Client: The target is an HTH hxlR-type domain-containing protein, and the site mixes many acidic side chains with exposed hydrophobic patches. A binder has to cover those patches without stranding charges away from water.

The target sequence is: MEIHYKDKVYFSGKDLALSAIGGRWKIAVIWCLLHDSPLRLSEIQKKLPQANQRMLIRQLRELEEDKIVTRYVYPVVPPKVEYELSEIGLQLEPVVTSICDWGDEFSVFVEKEANKAPGE

The starting minibinder is: SILELIYAAKRLFRRLYHKAFYKFRAAVKEVRKTIPDPEEAYDAIQKLKKKFKKKVRKIKKAVLKLLKKKIKAYKKANQ

Modelled complex:
Amino acid sequence: MEIHYKDKVYFSGKDLALSAIGGRWKIAVIWCLLHDSPLRLSEIQKKLPQANQRMLIRQLRELEEDKIVTRYVYPVVPPKVEYELSEIGLQLEPVVTSICDWGDEFSVFVEKEANKAPGE
Amino acid sequence: SILELIYAAKRLFRRLYHKAFYKFRAAVKEVRKTIPDPEEAYDAIQKLKKKFKKKVRKIKKAVLKLLKKKIKAYKKANQ
Repeated sequence: MEIHYKDKVYFSGKDLALSAIGGRWKIAVIWCLLHDSPLRLSEIQKKLPQANQRMLIRQLRELEEDKIVTRYVYPVVPPKVEYELSEIGLQLEPVVTSICDWGDEFSVFVEKEANKAPGE
Repeated sequence: SILELIYAAKRLFRRLYHKAFYKFRAAVKEVRKTIPDPEEAYDAIQKLKKKFKKKVRKIKKAVLKLLKKKIKAYKKANQ
């Protein structure tokens, strides 16, 4: 099966999905917008202080190009821009939630491994 | 088990949250459609965001209260 999208060919839904939302920062941005939106860039930045602003702008642009995120511009002075999930973007809720839930479980495992005595 | 009760509460919260969130989204869309002055539209949307955040806090409180009751009942039934 071949999937043609934006002048590229993908050979599975998982390849397409990873190209669209793969990576730490895209998942983090989607999580923010699932739980508090619409948001301005400054508000997303406050929720993700470890990410630099140029990187967040790039992630939002790519998500907008894939139609997962919608950017809305209020034509005031200065312009106010907000981001939210599109309808297809909202379908990511169970996916992102499962990643976060598994991450919480994995963090318990990691903490136990870090506290093991030698020979356990 | 207690873990099953916790997961049920998480699912309930998500369902109630999404219902409230979709209503909130519809209200935001209506403001953008019907208020021509963009400053007024932006201010109205910020007020809607505050109301939505209050609704979410009430949902969290109600779900946690219900979960606490179910855990207490489960422990009593298994002693």

Consultant: Every structure and outcome here is computed, so the verdicts reflect predictions and not measured affinities. Mutations are always in the binder, and each variant is compared with the parent, the best design so far.

Client: Round one is p.His18Phe, in helix 1, where histidine rests against target Glu93. Does the variant gain or lose affinity?

Consultant: It gains predicted affinity and becomes the parent. Phe18 keeps that contact and adds target Leu34 and His35, while binder Phe21 reaches target Leu90. The less polar ring probably suits this leucine-bearing patch.

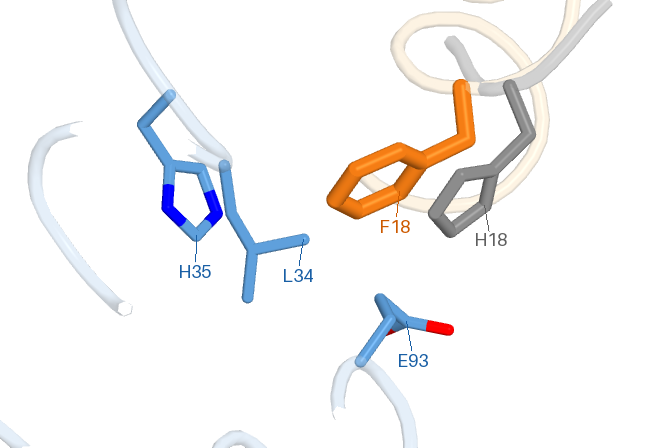
p.His18Phe, with the old side chain gray, the new one orange, and target Leu34, His35 and Glu93 blue. In every panel, a dashed line is a polar contact in that particular model; the text counts only contacts that most of the models share.

Client: Binder Phe21 touches target Leu90, and Lys49, in helix 2, pairs with target Glu43 and Glu82 and hydrogen-bonds to the target's Pro38 backbone. Would p.Phe21Trp/p.Lys49Arg make the complex more or less stable?

Consultant: Less stable, as modelled, so the parent stays. No reliable binding geometry emerges. The larger side chains may crowd the interface, but neither can be blamed individually.

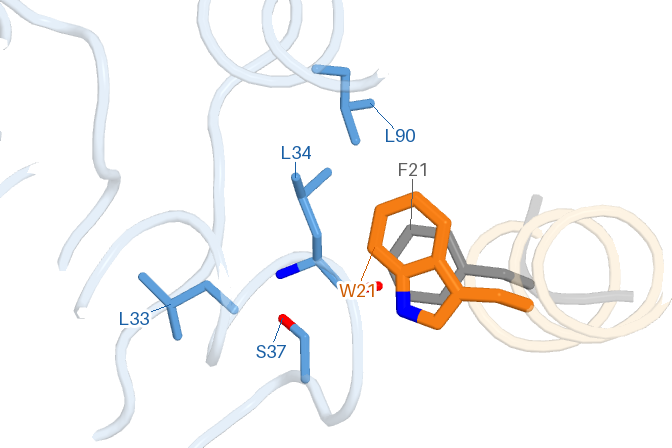
p.Phe21Trp beside target Leu33, Leu34, Ser37 and Leu90.

Client: How is binding affected by p.Arg32Leu/p.Ala41Arg? Binder Arg32, in helix 1, lies against target Tyr72, hydrogen-bonds to Tyr74 and pairs with Glu84. Binder Ala41, in helix 2, grazes target Tyr74.

Consultant: Very negatively in the prediction, and the pair is dropped. The binder has no dependable placement. Losing the Arg32 network is a plausible cause, though added bulk at position 41 could contribute.

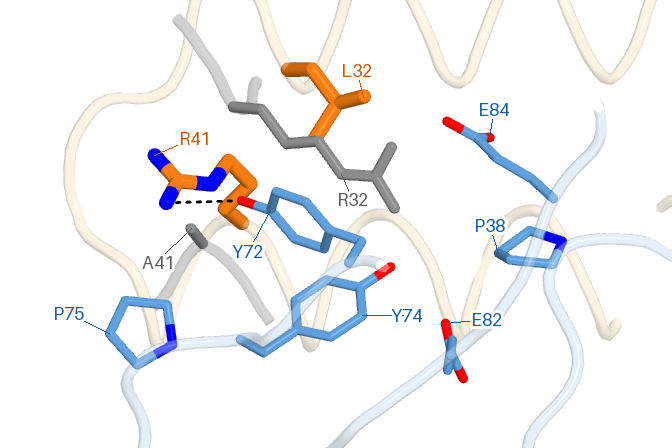
p.Arg32Leu/p.Ala41Arg with target Tyr72, Tyr74, Glu82 and Glu84.

Client: In helix 1, Arg14 touches target Thr97 and forms a salt bridge with Asp101, while Tyr17 hydrogen-bonds to the target backbone at Leu34 and His35. Would you expect p.Arg14Asp/p.Tyr17Gln to loosen the hold?

Consultant: No, the modelled hold tightens, and both mutations carry forward. Asp14 meets target Trp31 and hydrogen-bonds to His35, and Gln17 keeps the His35 backbone bond. Binder Phe18 also reaches target Trp31. Shorter side chains may seat the helix better, outweighing repulsion between Asp14 and target Asp101, but their contributions cannot be separated.

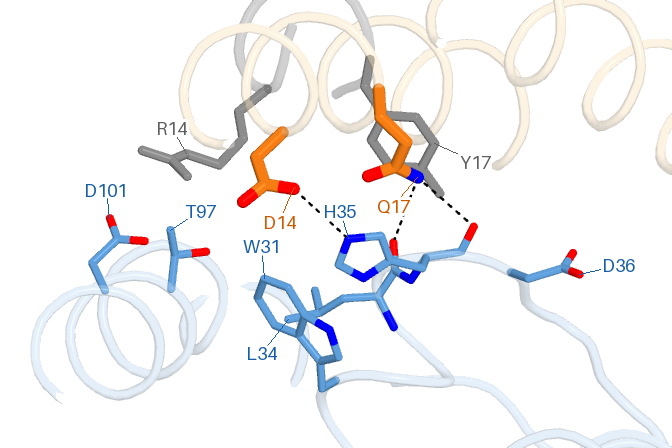
p.Arg14Asp/p.Tyr17Gln with target Trp31, Leu34, His35, Thr97 and Asp101.

Client: Binder Phe21 now lies against target Leu34, Ser37 and Leu90. Does p.Phe21Gln gain or lose affinity?

Consultant: It gains computed affinity and is kept. Gln21 contacts target His35 and hydrogen-bonds to both the backbone and side chain of Ser37. An amide can donate and accept hydrogen bonds, which likely suits this polar loop better than a ring does.

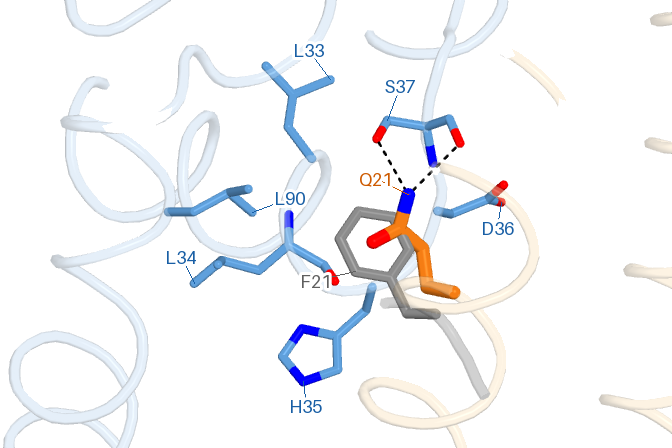
p.Phe21Gln near target Leu34, His35, Ser37 and Leu90.

Client: Tyr42, in helix 2, leans on target Tyr74 and Lys80. With p.Tyr42Leu, is the complex more or less stable?

Consultant: Less stable by prediction, so tyrosine stays. Leucine keeps both neighbors and adds target Val76, but binder Lys49 loses its bridge to target Glu82, and binder Arg25 its backbone bond to target Leu85. A flat ring may fit here better than a branched chain.

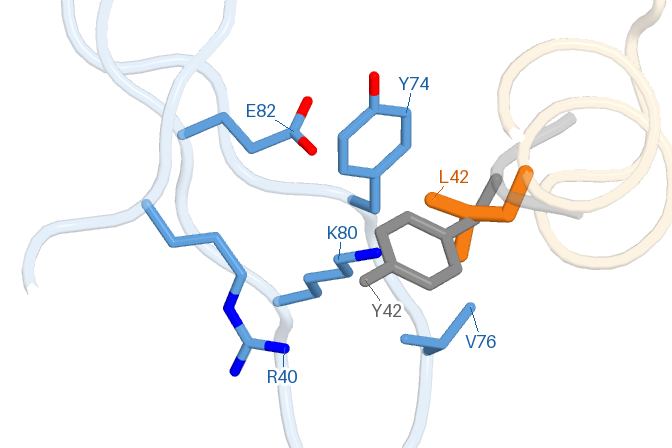
p.Tyr42Leu among target Tyr74, Val76, Lys80 and Glu82.

Client: What does p.Lys29His/p.Tyr42Asp do to binding? It replaces that same tyrosine and a helix 1 lysine paired with target Glu87.

Consultant: Predicted binding suffers, and neither is kept. His29 hydrogen-bonds to target Glu84, and Asp42 pairs with target Lys80, but binder Gln21 and Lys49 lose bonds to the target backbone. The new polar contacts apparently cannot repay what is removed.

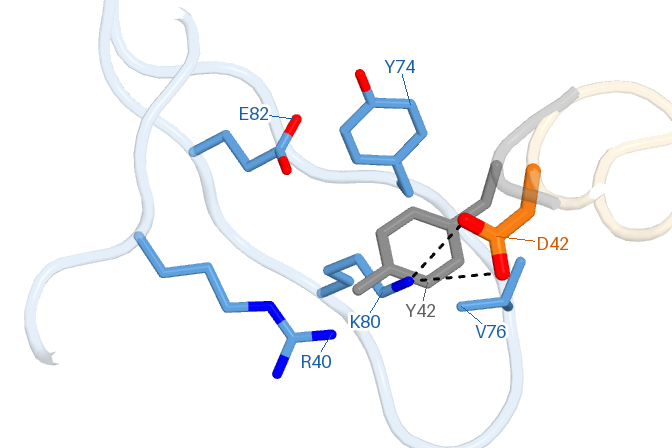
p.Tyr42Asp with target Tyr74, Val76 and Lys80.

Client: Would p.Tyr42Asp alone, removing the ring from target Tyr74 and Lys80, loosen the hold?

Consultant: Yes, the expected hold loosens greatly, and the parent stands. Asp42 again pairs with target Lys80 and touches Val76, but leaves Tyr74. A salt bridge seems a poor substitute for aromatic packing. The contacts don't establish why the loss is milder alongside His29.

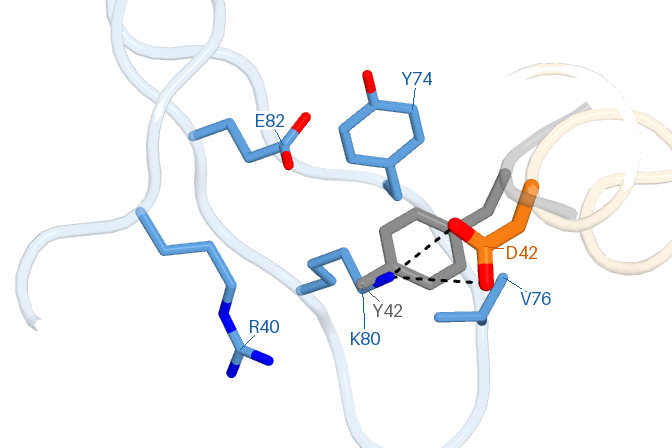
p.Tyr42Asp amid target Arg40, Tyr74, Val76, Lys80 and Glu82.

Client: Phe24, in helix 1, covers target Ser37 and Pro38. Does affinity rise or fall with p.Phe24Leu?

Consultant: Predicted affinity rises, giving a new parent. Leu24 only brushes target Ser37, while binder Lys49 gains contact with target Pro38. The smaller residue may ease crowding, though the contacts offer no clear explanation.

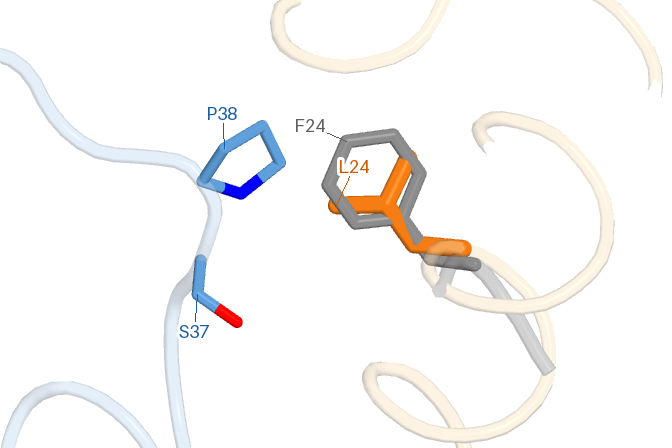
p.Phe24Leu beside target Ser37 and Pro38.

Client: Tyr22, in helix 1, has no consistent partner now, and Lys53, in helix 2, hardly reaches target Glu43. Would p.Tyr22Leu/p.Lys53His leave the complex more or less stable?

Consultant: More stable, as computed, and both are retained. Leu22 settles on target Leu90, as does binder Phe18, and His53 hydrogen-bonds to target Asp36. Either the hydrophobic cluster or the new bond could account for the gain.

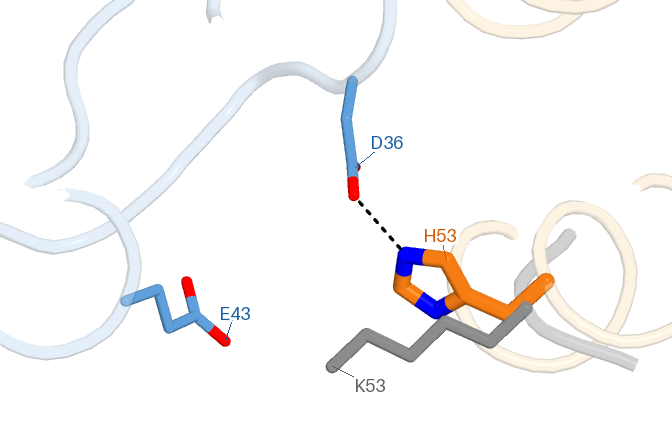
p.Lys53His with target Asp36 and Glu43.

Client: Tyr7, in helix 1, touches target Asp104 and Val108 and hydrogen-bonds to Ser107. Binder Phe18 covers target Leu34, Leu90 and Glu93. How does binding respond to p.Tyr7Thr/p.Phe18Asn?

Consultant: Negatively, the prediction says, so the parent remains. Thr7 keeps only target Asp104, Asn18 makes just glancing contacts, and binder Leu22 leaves target Leu90. I suspect the disrupted hydrophobic cluster, although this round doesn't isolate it.

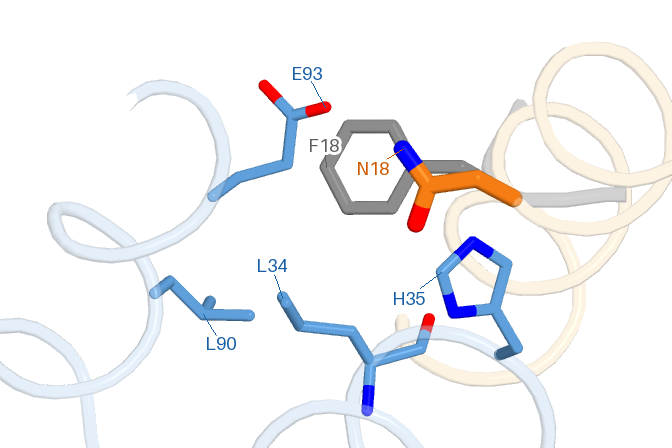
p.Phe18Asn facing target Leu34, His35, Leu90 and Glu93.

Client: Glu39, in helix 2, rests on target Val76. Should p.Glu39Ile loosen the hold?

Consultant: No, the modelled hold is essentially unchanged, and glutamate stays. Isoleucine touches the same valine, suggesting that this contact needs no extra hydrophobicity.

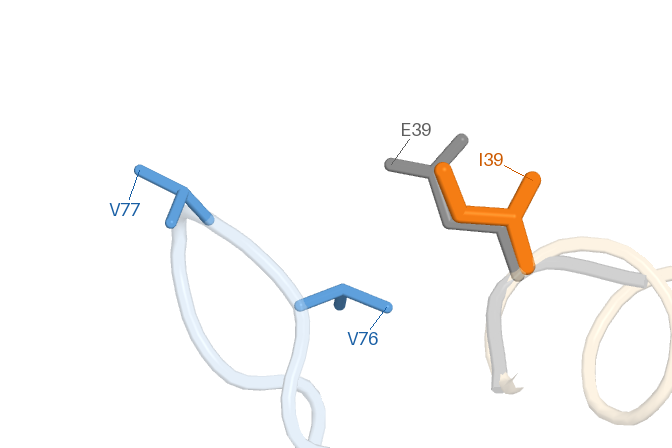
p.Glu39Ile near target Val76 and Val77.

Client: Binder Arg32 still engages target Tyr72, Tyr74 and Glu84. Is affinity gained or lost with p.Arg32Asp?

Consultant: A great deal of predicted affinity is lost, so arginine remains. No trustworthy arrangement of the complex results. Aspartate is probably too short to reach the tyrosines, and it brings negative charge toward target Glu84.

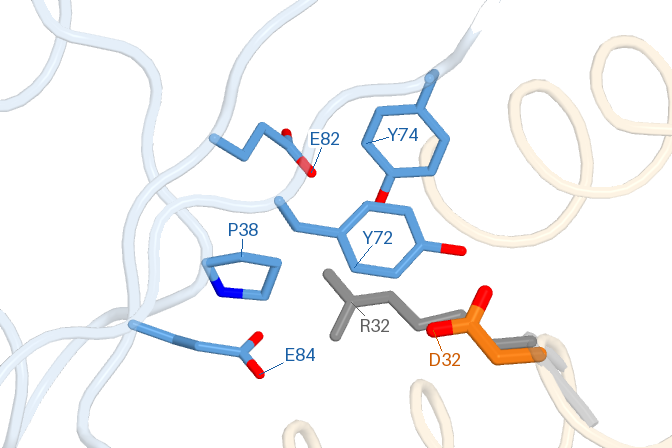
p.Arg32Asp, overlaid on the earlier design's pose, with target Tyr72, Tyr74 and Glu84.

Client: Would p.Tyr7Val/p.Glu39Arg make the complex more or less stable? The tyrosine contacts target Asp104, Ser107 and Val108, and the glutamate target Val76.

Consultant: About equally stable in the model, so neither is adopted. Val7 retains only target Asp104, Arg39 adds a backbone bond to target Val77, and binder Arg11 pairs with target Asp101. Gains and losses may cancel, or all be minor.

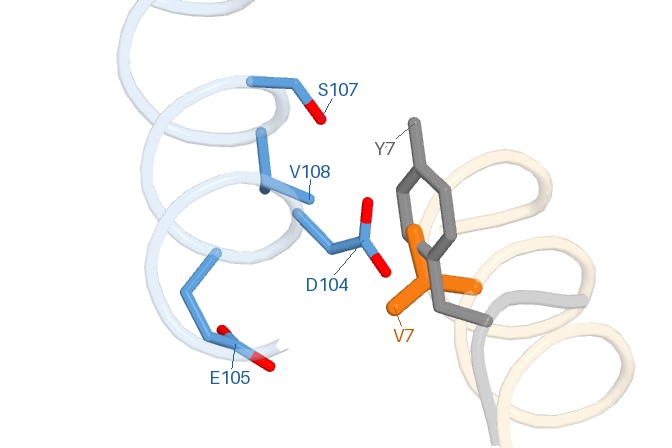
p.Tyr7Val alongside target Asp104, Glu105, Ser107 and Val108.

Client: Arg25, in helix 1, pairs with target Glu87, bonds to the Leu85 backbone and touches Leu90. Binder Lys49 engages target Glu43, Glu82 and Pro38. How does p.Arg25Ile/p.Lys49Met affect binding?

Consultant: Negatively, as predicted, and both are discarded. Ile25 still touches target Leu90, and Met49 lies on target Ser37 and Pro38, but their salt bridges and backbone bonds vanish. Packing alone seems insufficient at one or both positions.

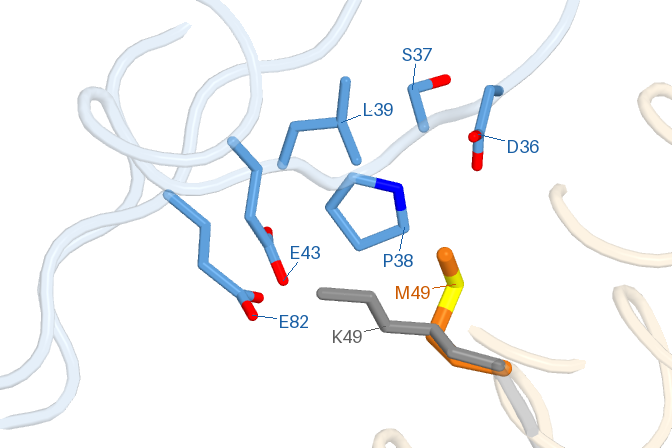
p.Lys49Met among target Ser37, Pro38, Glu43 and Glu82.

Client: Binder Leu22 sits on target Leu90. Would you expect a looser hold from p.Leu22Ile?

Consultant: No, the computed hold is much the same, and leucine stays. Ile22 preserves the contact, so the branching pattern appears unimportant.

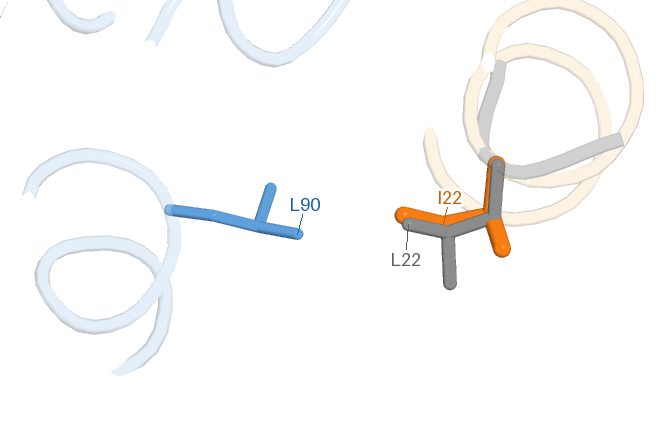
p.Leu22Ile beside target Leu90.

Client: Does p.Tyr7Arg gain or lose affinity, given the tyrosine's contacts with target Asp104, Ser107 and Val108?

Consultant: Neither, by prediction, so the parent is unchanged. Arg7 only skims target Asp104 and Val108, and binder Leu3 loses Val108. This end of the interface seems to contribute little.

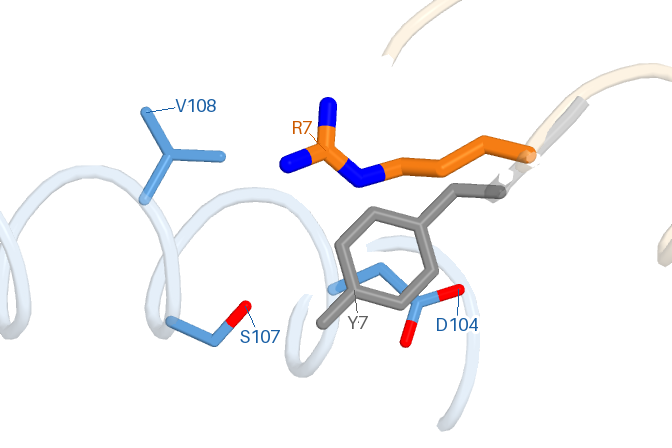
p.Tyr7Arg with target Asp104, Ser107 and Val108.

Client: Take p.Tyr7Phe/p.Pro38Asp, changing that tyrosine and the binder's own Pro38, which touches target Pro75 and Val76 from helix 2. Is the complex more or less stable?

Consultant: Its modelled stability is about equal, and neither carries forward. Phe7 keeps the packing without the bond to target Ser107, and Asp38 touches only target Pro75. Both lost contacts look dispensable.

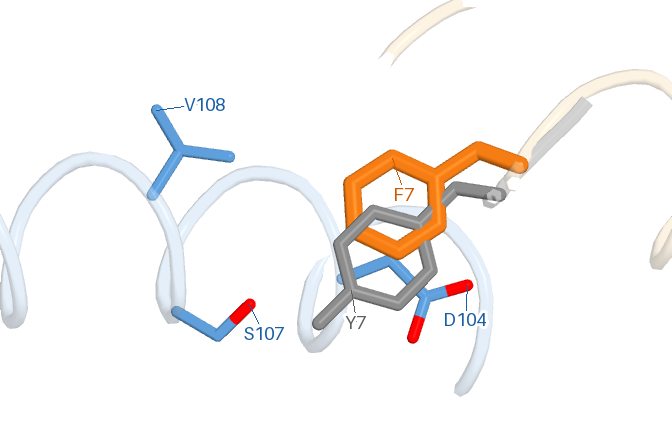
p.Tyr7Phe near target Asp104, Ser107 and Val108.

Client: How is binding affected by p.Tyr42Trp, replacing the ring against target Tyr74 and Lys80?

Consultant: It isn't, really, in the prediction, and tyrosine stays. Trp42 keeps both partners and adds target Arg40 and Glu82. Considering leucine and aspartate too, an aromatic face seems to matter more than extra size.

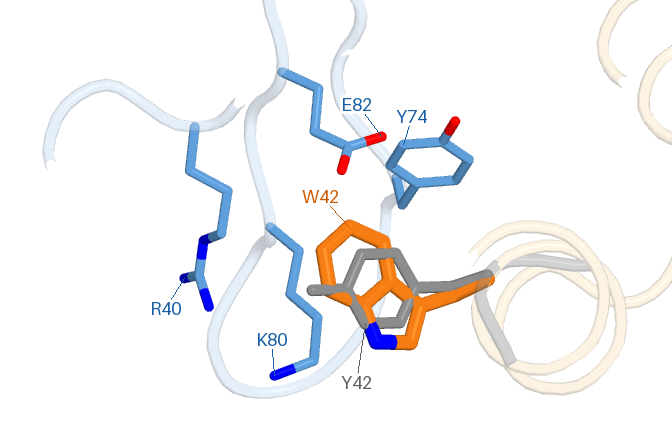
p.Tyr42Trp among target Arg40, Tyr74, Lys80 and Glu82.

Client: Which design ranks best overall?

Consultant: The one carrying p.Arg14Asp/p.Tyr17Gln/p.His18Phe/p.Phe21Gln/p.Tyr22Leu/p.Phe24Leu/p.Lys53His. It ranks far above the start, with a confidently predicted interface.

Its sequence is: SILELIYAAKRLFDRLQFKAQLKLRAAVKEVRKTIPDPEEAYDAIQKLKKKFHKKVRKIKKAVLKLLKKKIKAYKKANQ

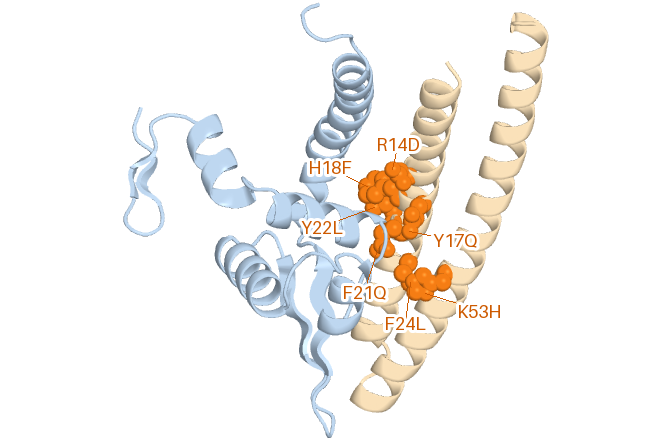
The whole final complex, with the target pale blue, the binder pale orange, and side chains that differ from the start as orange spheres.

Client: So what does this target want from a binder?

Consultant: The predictions favor positive side chains facing its glutamates: most clearly binder Arg32, and probably Arg25 and Lys49, which are changed only in double mutants. They favor an aromatic ring at binder position 42 against target Tyr74 and Lys80, and hydrophobic cover for target Leu34 and Leu90, supplied by Phe18 with leucine or isoleucine at 22.

Along target His35 to Ser37, they favor hydrogen-bonding partners, especially binder Gln21, with leucine preferred to phenylalanine nearby at 24. Binder Asp14, Gln17 and His53 are supported only as members of pairs, while positions 7, 38 and 39 appear tolerant.

They argue against aspartate at 32 or 42, against giving up the ring at 42 and probably at 18, and against trading the salt bridges at 25 and 49 together for purely hydrophobic contact.